The target is a NadR/Ttd14 AAA domain-containing protein from Gammaproteobacteria, possibly one domain of a longer chain. AAA domains typically bind nucleotides.

Target sequence: MTLEERNRMSIVIISGGPGAGKTTLLNALAERGYATYPEIPRQLIEQESLKQDGILPWHDLLAFAELCYDAMLVQKQSAQSASMAFLDRAIPDICAYLLGAELAVPAKYWSASSGYHPQVLMCQPSAITYQQDEVRPYTLEEAVHIHHGLVKAYSGLGYQCIDVPMASIEQRVAFVLTALSVAG

The binder is a 92-residue miniprotein whose strands 1 and 4 and C-terminal helix 1 face the target.

Starting binder sequence: MEEEEIVEEREFELNGKKVKAKVRIRKFKLKGNENLRRYIISVTFIYKDKNDKEKKLDVELTQDSSSDDPVLFKALLYIFDLVFSYIEGKIS

Co-folded model of the target and the binder:
């Protein structure tokens, strides 16, 4: 195993649909000193919305996906410098979004979806969160649908999807670190 | 050619702030293809940004489909997930 291969195996993806507490989990990992990387699609939407002719996903999802792909390649390379890095989504998420929107996924996106840690952390929606759901834009059924699409795409690529349970933030962090155990 | 129009309003919260969505879904029968329908989904989102100023975001999507089932609308959920990400950034 080359040094490059070992470094890529320390690039951990955290994914999950809306209402799943992904941002809170990533913030908690960052507070504990782990390298974390921001959500590329959110950053690009913010940047592109400031341009007169910006590429936004509701105008042209394929063109927006290309922007995400390019930025996520750079992010993957940058994350190799950390002993363990947590990414807020990755290229397989873009594949899942295109598949969910019934669009073709370019072959290069599939090719670039390799090289991450083989275990992907999936933040899942819960019925407890959605019992107060007049606060959320989605029904529980809609959130579960998005979640299943992500799991399907990652599993189809050969990743092991590890569901992060709903629990206190401290318990969720402990679960994540145990599941990725450096002792195992 | 228009067969159906659905107009509704929804109200929900993002990061503790109210967001209103005025939704219009128009369904068209396409000449020359009995099995294909064109859907035009128009949504106006109304929210207050972090400076408490009212803002609007207009989103319009067109999709052709041979099916009325929930999978068609579930496909659009992925695009709306990204729309909500944008609004969330403006109200935060």
């Amino acid at each position: 195993m080359t040094l490059e291969e070992r470094n890529r195996m320390s690039i951990v993806i955290i994914s999950g649909g809306p209402g799943a507490g992904k941002t809170t989990l990533l913030n908690a990992l960052a507070e504990r000193g782990y390298a974390t990387y921001p959500e590329i699609p959110r950053q690009l939407i913010e940047q592109e919305s400031l341009k007169q002719d910006g590429i936004l996903p509701w105008h042209d999802l394929l063109a927006f996906a290309e922007l995400c792909y390019d930025a996520m390649l750079v992010q993957k390379q940058s994350a190799q410098s950390a002993s363990m890095a947590f990414l807020d989504r990755a290229i397989p998420d873009i594949c899942a979004y295109l598949l969910g929107a019934e669009l073709a996924v370019p072959a290069k996106y599939w090719s670039a979806s390799s090289g991450y840690h083989p275990q992907v952390l999936m933040c899942q929606p819960s019925a407890i969160t959605y019992q107060q759901d007049e606060v959320r834009p989605y029904t529980l059924e809609e959130a579960v649908h998005i979640h299943h699409g992500l799991v399907k795409a990652y599993s189809g690529l050969g990743y092991q999807c590890i569901d992060v349970p709903m629990a206190s933030i401290e318990q969720r962090v402990a679960f994540v670190l145990t599941a990725l155990s450096v002792a195992g | 050619m228009e067969e159906e129009e659905i107009v509704e309003e929804r109200e929900f919260e993002l990061n503790g702030k109210k967001v209103k969505a005025k939704v219009r879904i128009r369904k068209f029968k396409l000449k020359g293809n009995e099995n294909l329908r064109r859907y035009i989904i128009s949504v106006t989102f109304i929210y207050k940004d972090k400076n408490d100023k009212e803002k609007k975001l207009d989103v319009e999507l067109t999709q052709d489909s041979s099916s009325d089932d929930p999978v068609l609308f579930k496909a659009l959920l992925y695009i709306f997930d990204l729309v909500f990400s944008y609004i969330e950034g403006k109200i935060s």

The site is a mixed surface of helices and loops. W58, F64, Y97 and P137 offer nonpolar or aromatic surface, R42 and R89 carry positive charge, and E102, E141 and E142 carry negative charge. The structures and the shifts in binding described here were all computed, by a model judging predicted interfaces; nothing was measured. Each step tested one or more mutations on the reference, the best design up to that point.

The first step combined V59T/S85Y/Y86S, on strand 4 and the helix. In our computational screen, the combination was predicted to weaken binding greatly, so the reference stayed as it was. V59 had packed against the target's W58, and Y86 against I45, S49 and W58, while the backbone of S85 hydrogen-bonded to R42. The variant could not be placed reliably on the target, so its new contacts are unknown. Replacing the aromatic Y86 with small, polar serine may have contributed.

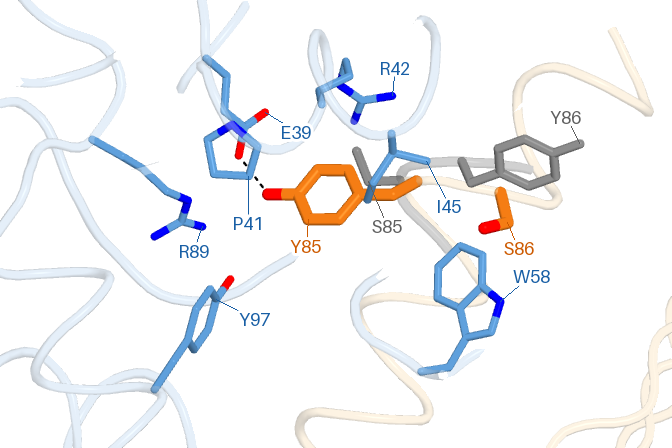
S85Y and Y86S near the target's R42, I45 and W58, with old side chains in gray, new ones in orange and target residues in blue. Throughout, dashed lines are the polar contacts of just the one model drawn; the text counts only contacts that most of the models share.

The second step was a single mutation on strand 4, L61I. In the L61I variant, the interaction with the target was predicted to be strengthened, and isoleucine was carried forward. Both side chains packed on the target's W58. They are equally nonpolar and have the same number of atoms, so the contacts do not explain the gain.

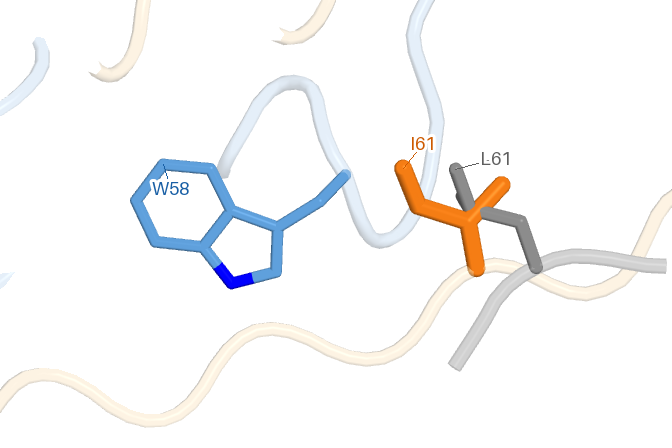
L61I beside the target's W58.

The third step changed three helix positions, Y78F/L82E/E88R. Versus the reference, the triple variant was predicted to bind far worse, and it was dropped. Y78 had packed on Y97, G100 and I146 and hydrogen-bonded to the backbone of H145 and I146; L82 had packed on P41, P57, F64 and Y97; E88 had formed a salt bridge with R42. No dependable placement was predicted for the variant. E88R put a positive charge where the partner was also positive, a likely source of repulsion.

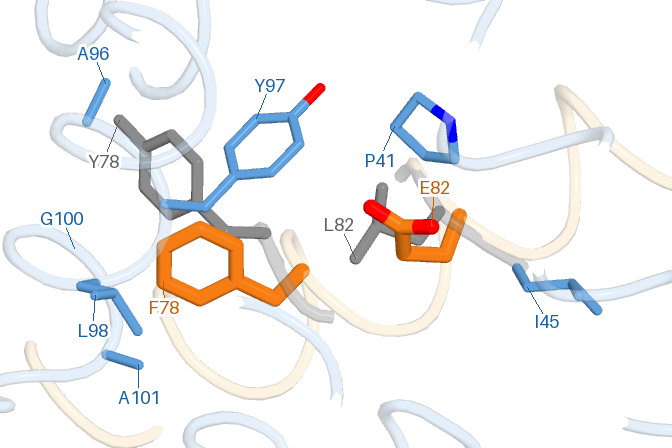
Y78F and L82E, laid onto the reference's pose, near the target's P41, Y97 and G100.

The fourth step joined E11Q on strand 1 to D81E/Y86A on the helix. In our computational screen, this set was predicted to weaken binding greatly, and the reference was kept. E11 had made only slight contact with V135. D81 had formed a salt bridge with R89 and hydrogen bonds to Y97 and Y138, and Y86 had packed on I45 and E46. The variant's position on the target was uncertain. D81E preserved the charge, but Y86A removed an aromatic ring, which may have cost packing.

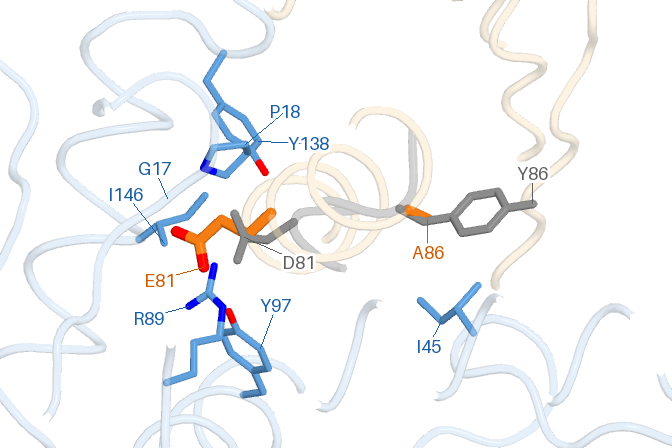
D81E and Y86A, laid onto the reference's pose, near the target's R89, Y97, Y138 and I45.

The fifth step returned strand 4 to leucine and altered two helix positions: I61L/F80R/S85T. In the I61L/F80R/S85T variant, the interaction with the target was predicted to be greatly weakened, so I61 remained. I61 had packed on W58, F80 had only grazed Y138, and S85 had hydrogen-bonded to E39 through its side chain and to R42 through its backbone. With no trustworthy pose for the variant, these contacts do not show which mutation did the harm.

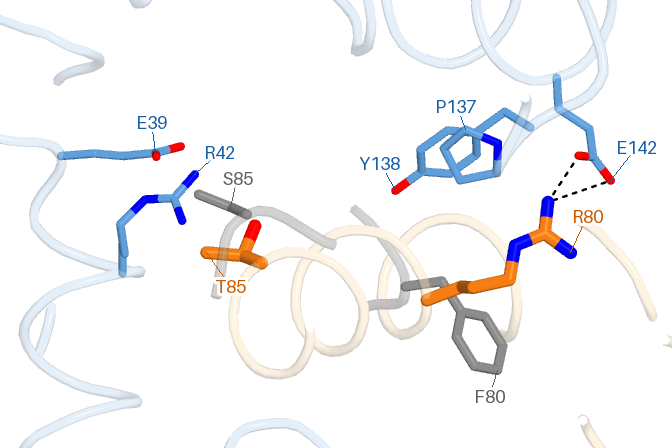
S85T and F80R near the target's E39, R42 and Y138.

The sixth step tested E60W on strand 4 with A75S/I79W on the helix. Versus the reference, this variant was predicted to bind far worse, and none of its mutations was kept. E60 had lightly touched W58, A75 had packed on A101, and I79 had packed on W58 and L61. The model gave no reliable arrangement for the replacements. Tryptophan is much bulkier than isoleucine, so I79W may have been too large for its surroundings.

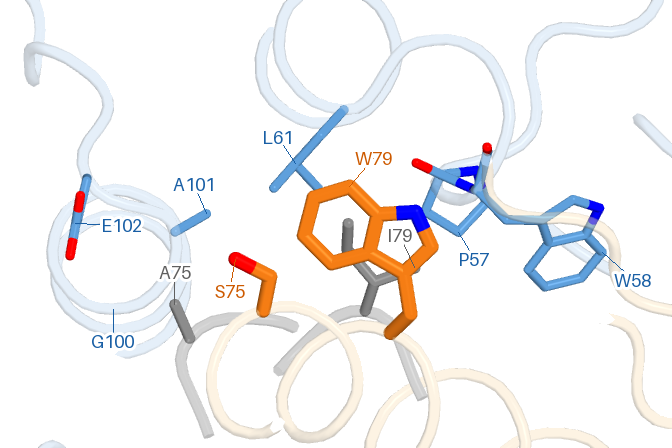
I79W and A75S near the target's W58, L61 and A101.

The seventh step paired L14R on strand 1 with Y78S/L82R on the helix. In our computational screen, the combination was predicted to weaken binding greatly, leaving the reference in place. L14 had packed on P18 and P137, L82 on P41, P57, F64 and Y97, and Y78 on Y97, G100 and I146. The variant's pose was too uncertain to read. Two arginines had replaced leucines in largely nonpolar surroundings, a plausible cost in burying charge.

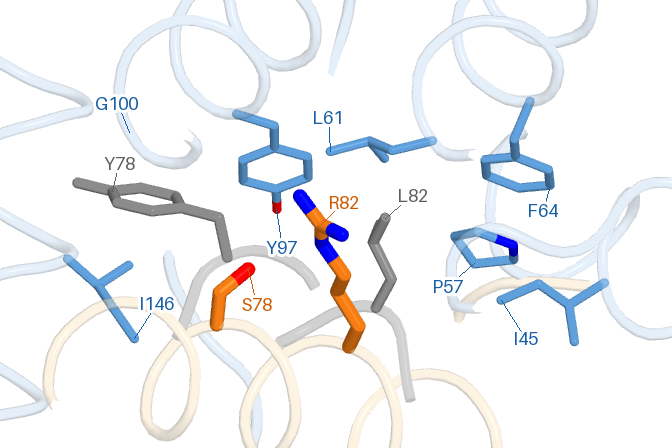
L82R and Y78S, laid onto the reference's pose, near the target's P57, F64, Y97 and I146.

The eighth step combined F12Y on strand 1 with D69I/Y78F on the helix. In the F12Y/D69I/Y78F variant, the interaction with the target was predicted to be strengthened, and all three mutations entered the reference. F78 lost the tyrosine's hydrogen bond to the backbone of H145 and I146 but packed on both residues, as well as on Y97 and G100. Y12 gave up packing on V135, R136 and P137 for slight contact with T139 and E142, and position 69 had no steady contact before or after. The nonpolar F78 may suit its surroundings, but the three effects cannot be separated.

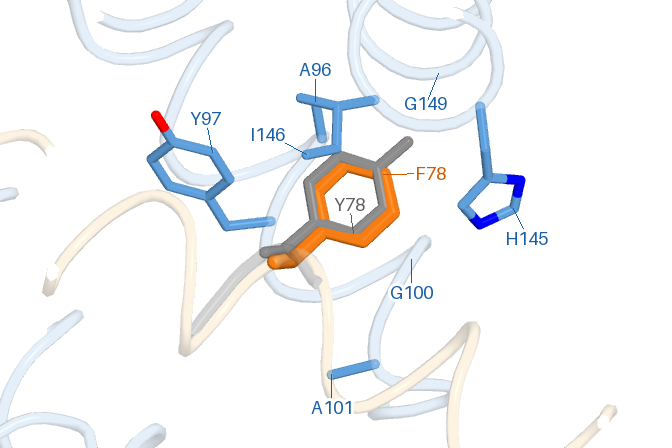
Y78F near the target's Y97, G100, H145 and I146.

The ninth step changed strands 1 and 4 through E13N/V59G/Q63K. Versus the reference, the variant was predicted to bind better, and it became the new reference. N13 lightly touched E134, R136 and P137, where E13 had made no steady contact. G59 kept only a light touch on W58 and H59, whereas V59 had packed on W58. K63 gained hydrogen bonds to the backbone of A101 and E102, and its positive charge may suit the nearby acidic E102. No single mutation can be credited.

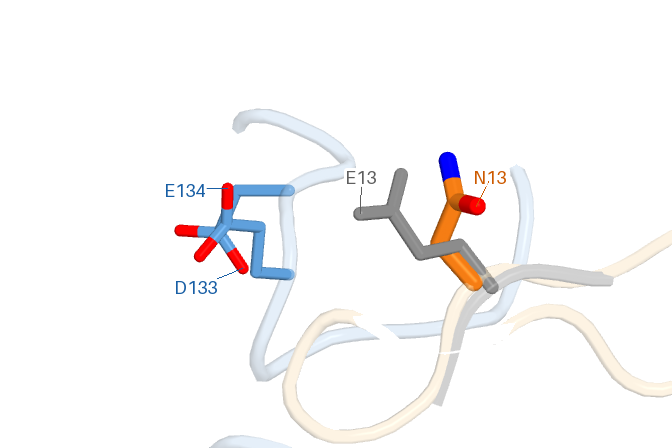
E13N near the target's D133 and E134, with the earlier binder laid onto the new pose.

The tenth step brought together N15Y, in a loop, and D81G/F84Y, on the helix. In our computational screen, the set was predicted to weaken binding greatly, and the reference did not change. N15 had formed a backbone hydrogen bond with E134, D81 a salt bridge with R89 and hydrogen bonds to Y97 and Y138, and F84 had packed on P137 and Y138. No firm pose emerged for the variant. Glycine cannot replace the aspartate's charge opposite R89, which may explain part of the loss.

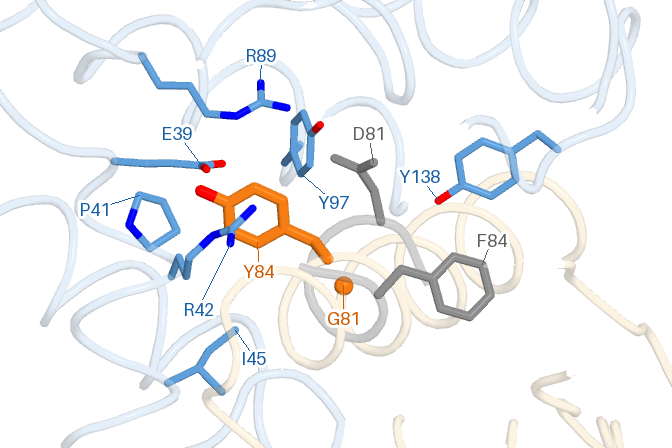
D81G and F84Y, laid onto the reference's pose, near the target's R89, Y97 and Y138.

The eleventh step combined I6L on strand 1, L57I on strand 4 and F73Y on the helix. In the I6L/L57I/F73Y variant, the interaction with the target was predicted to be strengthened, and all three were carried forward. I57 packed on W58 just as L57 had, while positions 6 and 73 lacked steady target contact throughout. E60 gained a backbone hydrogen bond with W58. That may have helped, but the source of the gain is unresolved.

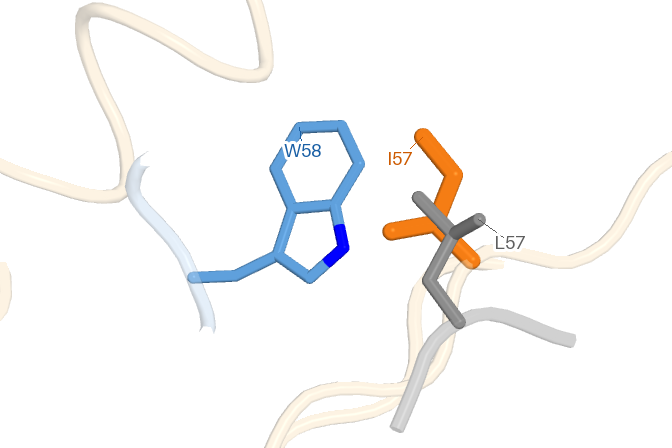
L57I beside the target's W58.

The twelfth step was F84L alone, on the helix. Versus the reference, F84L was predicted to bind about equally well, so phenylalanine was retained. L84 still packed on P18 and Y138 but lost P137, and Y12 lost its hydrogen bond to E142. Leucine's nonpolar character may have been enough to compensate for the missing ring.

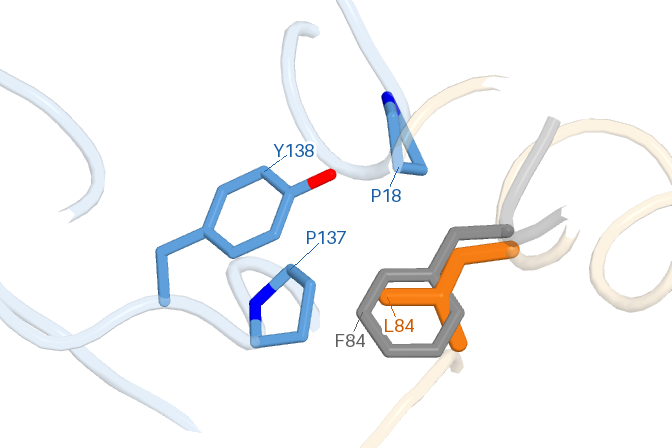
F84L near the target's P18, P137 and Y138.

The thirteenth step was L72I, also on the helix. In our computational screen, L72I was predicted to leave binding essentially unchanged, and L72 stayed. Both side chains only brushed E102, which fits the small effect. Elsewhere, K63 exchanged its hydrogen bond to the backbone of E102 for a salt bridge with that residue.

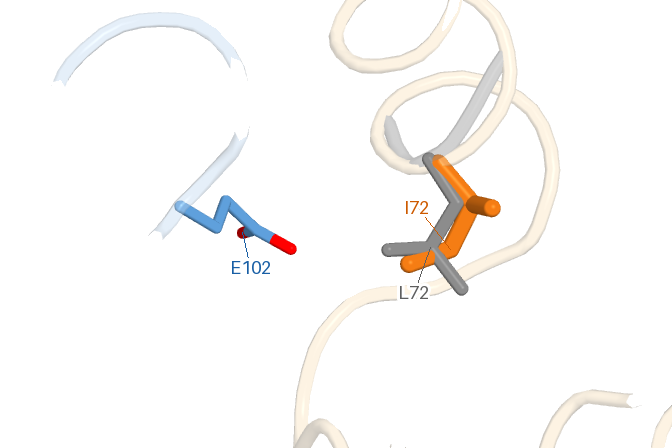
L72I near the target's E102.

The fourteenth step combined R10L on strand 1 with D58H/K63P on strand 4. In the R10L/D58H/K63P variant, the interaction with the target was predicted to be greatly weakened, and the reference was unchanged. L10 lost R10's salt bridge with E142, H58 lost D58's backbone hydrogen bond to H59, and P63 packed on E102 without K63's hydrogen bonds to the backbone of A101 and E102. K74 also lost its salt bridge with E141. Losing several polar contacts together probably outweighed the new packing.

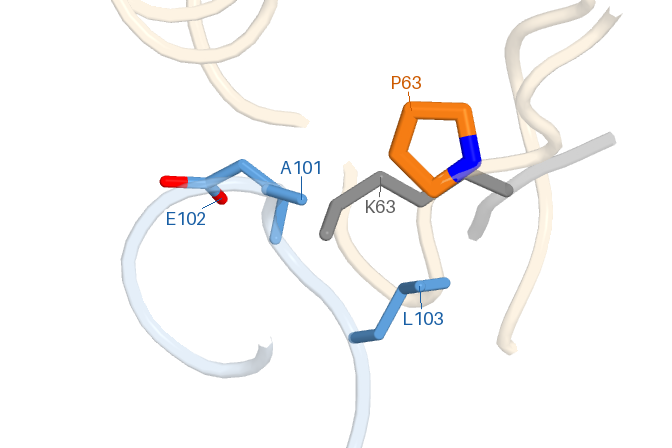
K63P near the target's A101, E102 and L103, with the earlier binder laid onto the new pose.

The fifteenth step was E60K alone, on strand 4. Versus the reference, E60K was predicted to bind worse, and glutamate was kept. The backbone hydrogen bond with W58 survived. Y12 lost its hydrogen bond to E142, but so it had in F84L and L72I, which were predicted to be neutral. The contacts therefore do not explain the loss.

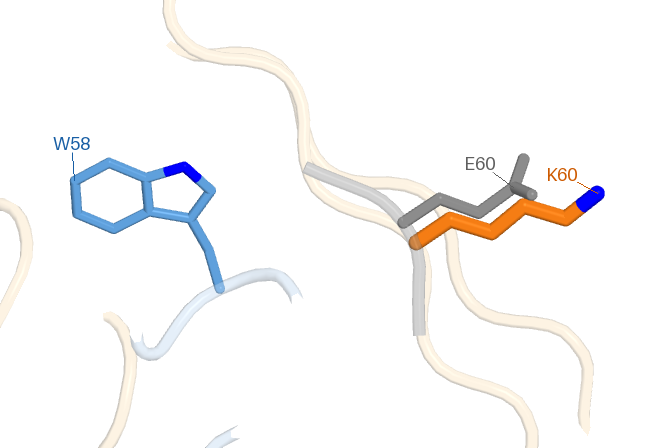
E60K beside the target's W58.

The sixteenth step combined R10Q on strand 1 with I79L/G89D on the helix. In our computational screen, the set was predicted to leave binding about unchanged, and it was not adopted. Q10 lost the salt bridge with E142 and only lightly touched that residue. L79 packed on P57 and W58 rather than W58 and L61. D89 gained a salt bridge with R42, though it also lay near the like-charged E46. New charge pairing may have offset what was lost.

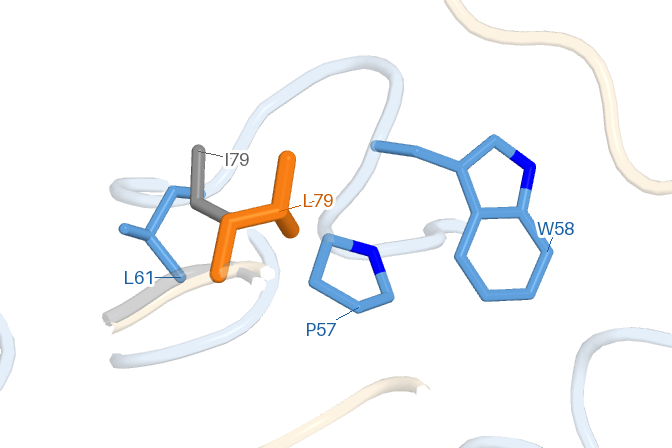
I79L near the target's P57, W58 and L61.

The best design overall was the reference set at the eleventh step, predicted to bind far better than the starting binder.

Final binder sequence: MEEEELVEEREYNLNGKKVKAKVRIRKFKLKGNENLRRYIISVTFIYKDKNDKEKKIDGEITKDSSSDIPVLYKALLFIFDLVFSYIEGKIS

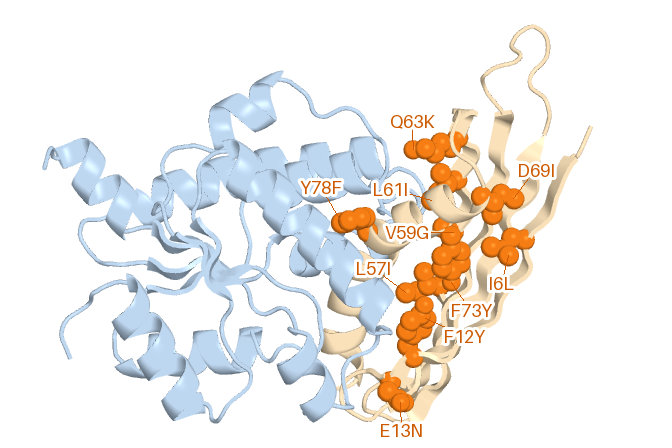
The whole final complex, with the target in pale blue, the binder in pale orange and the side chains that differ from the start as orange spheres.

The predictions favor a nonpolar strand 4 face against the target's W58, with isoleucine at 61 having the clearest support because it was tested alone. Isoleucine at 57 and glycine at 59 came only within favorable sets. On the helix, F78 and L82 meet a largely nonpolar region around Y97; every set placing charge at 82 was predicted to be far worse. Position 84 tolerated leucine as well as phenylalanine. Y86 is best left aromatic, though its replacements were never tested alone.

Charge should match its partner: D81 faces R89, E88 faces R42, K74 faces E141, and K63 lies by E102. R10 pairs with E142, but that salt bridge may be dispensable when other contacts compensate. The predictions advise against arginine at 14 or 82, lysine at 60, and proline at 63, although only the lysine was judged in isolation. They also favor keeping D81, since both glutamate and glycine appeared there in sets predicted to be much weaker.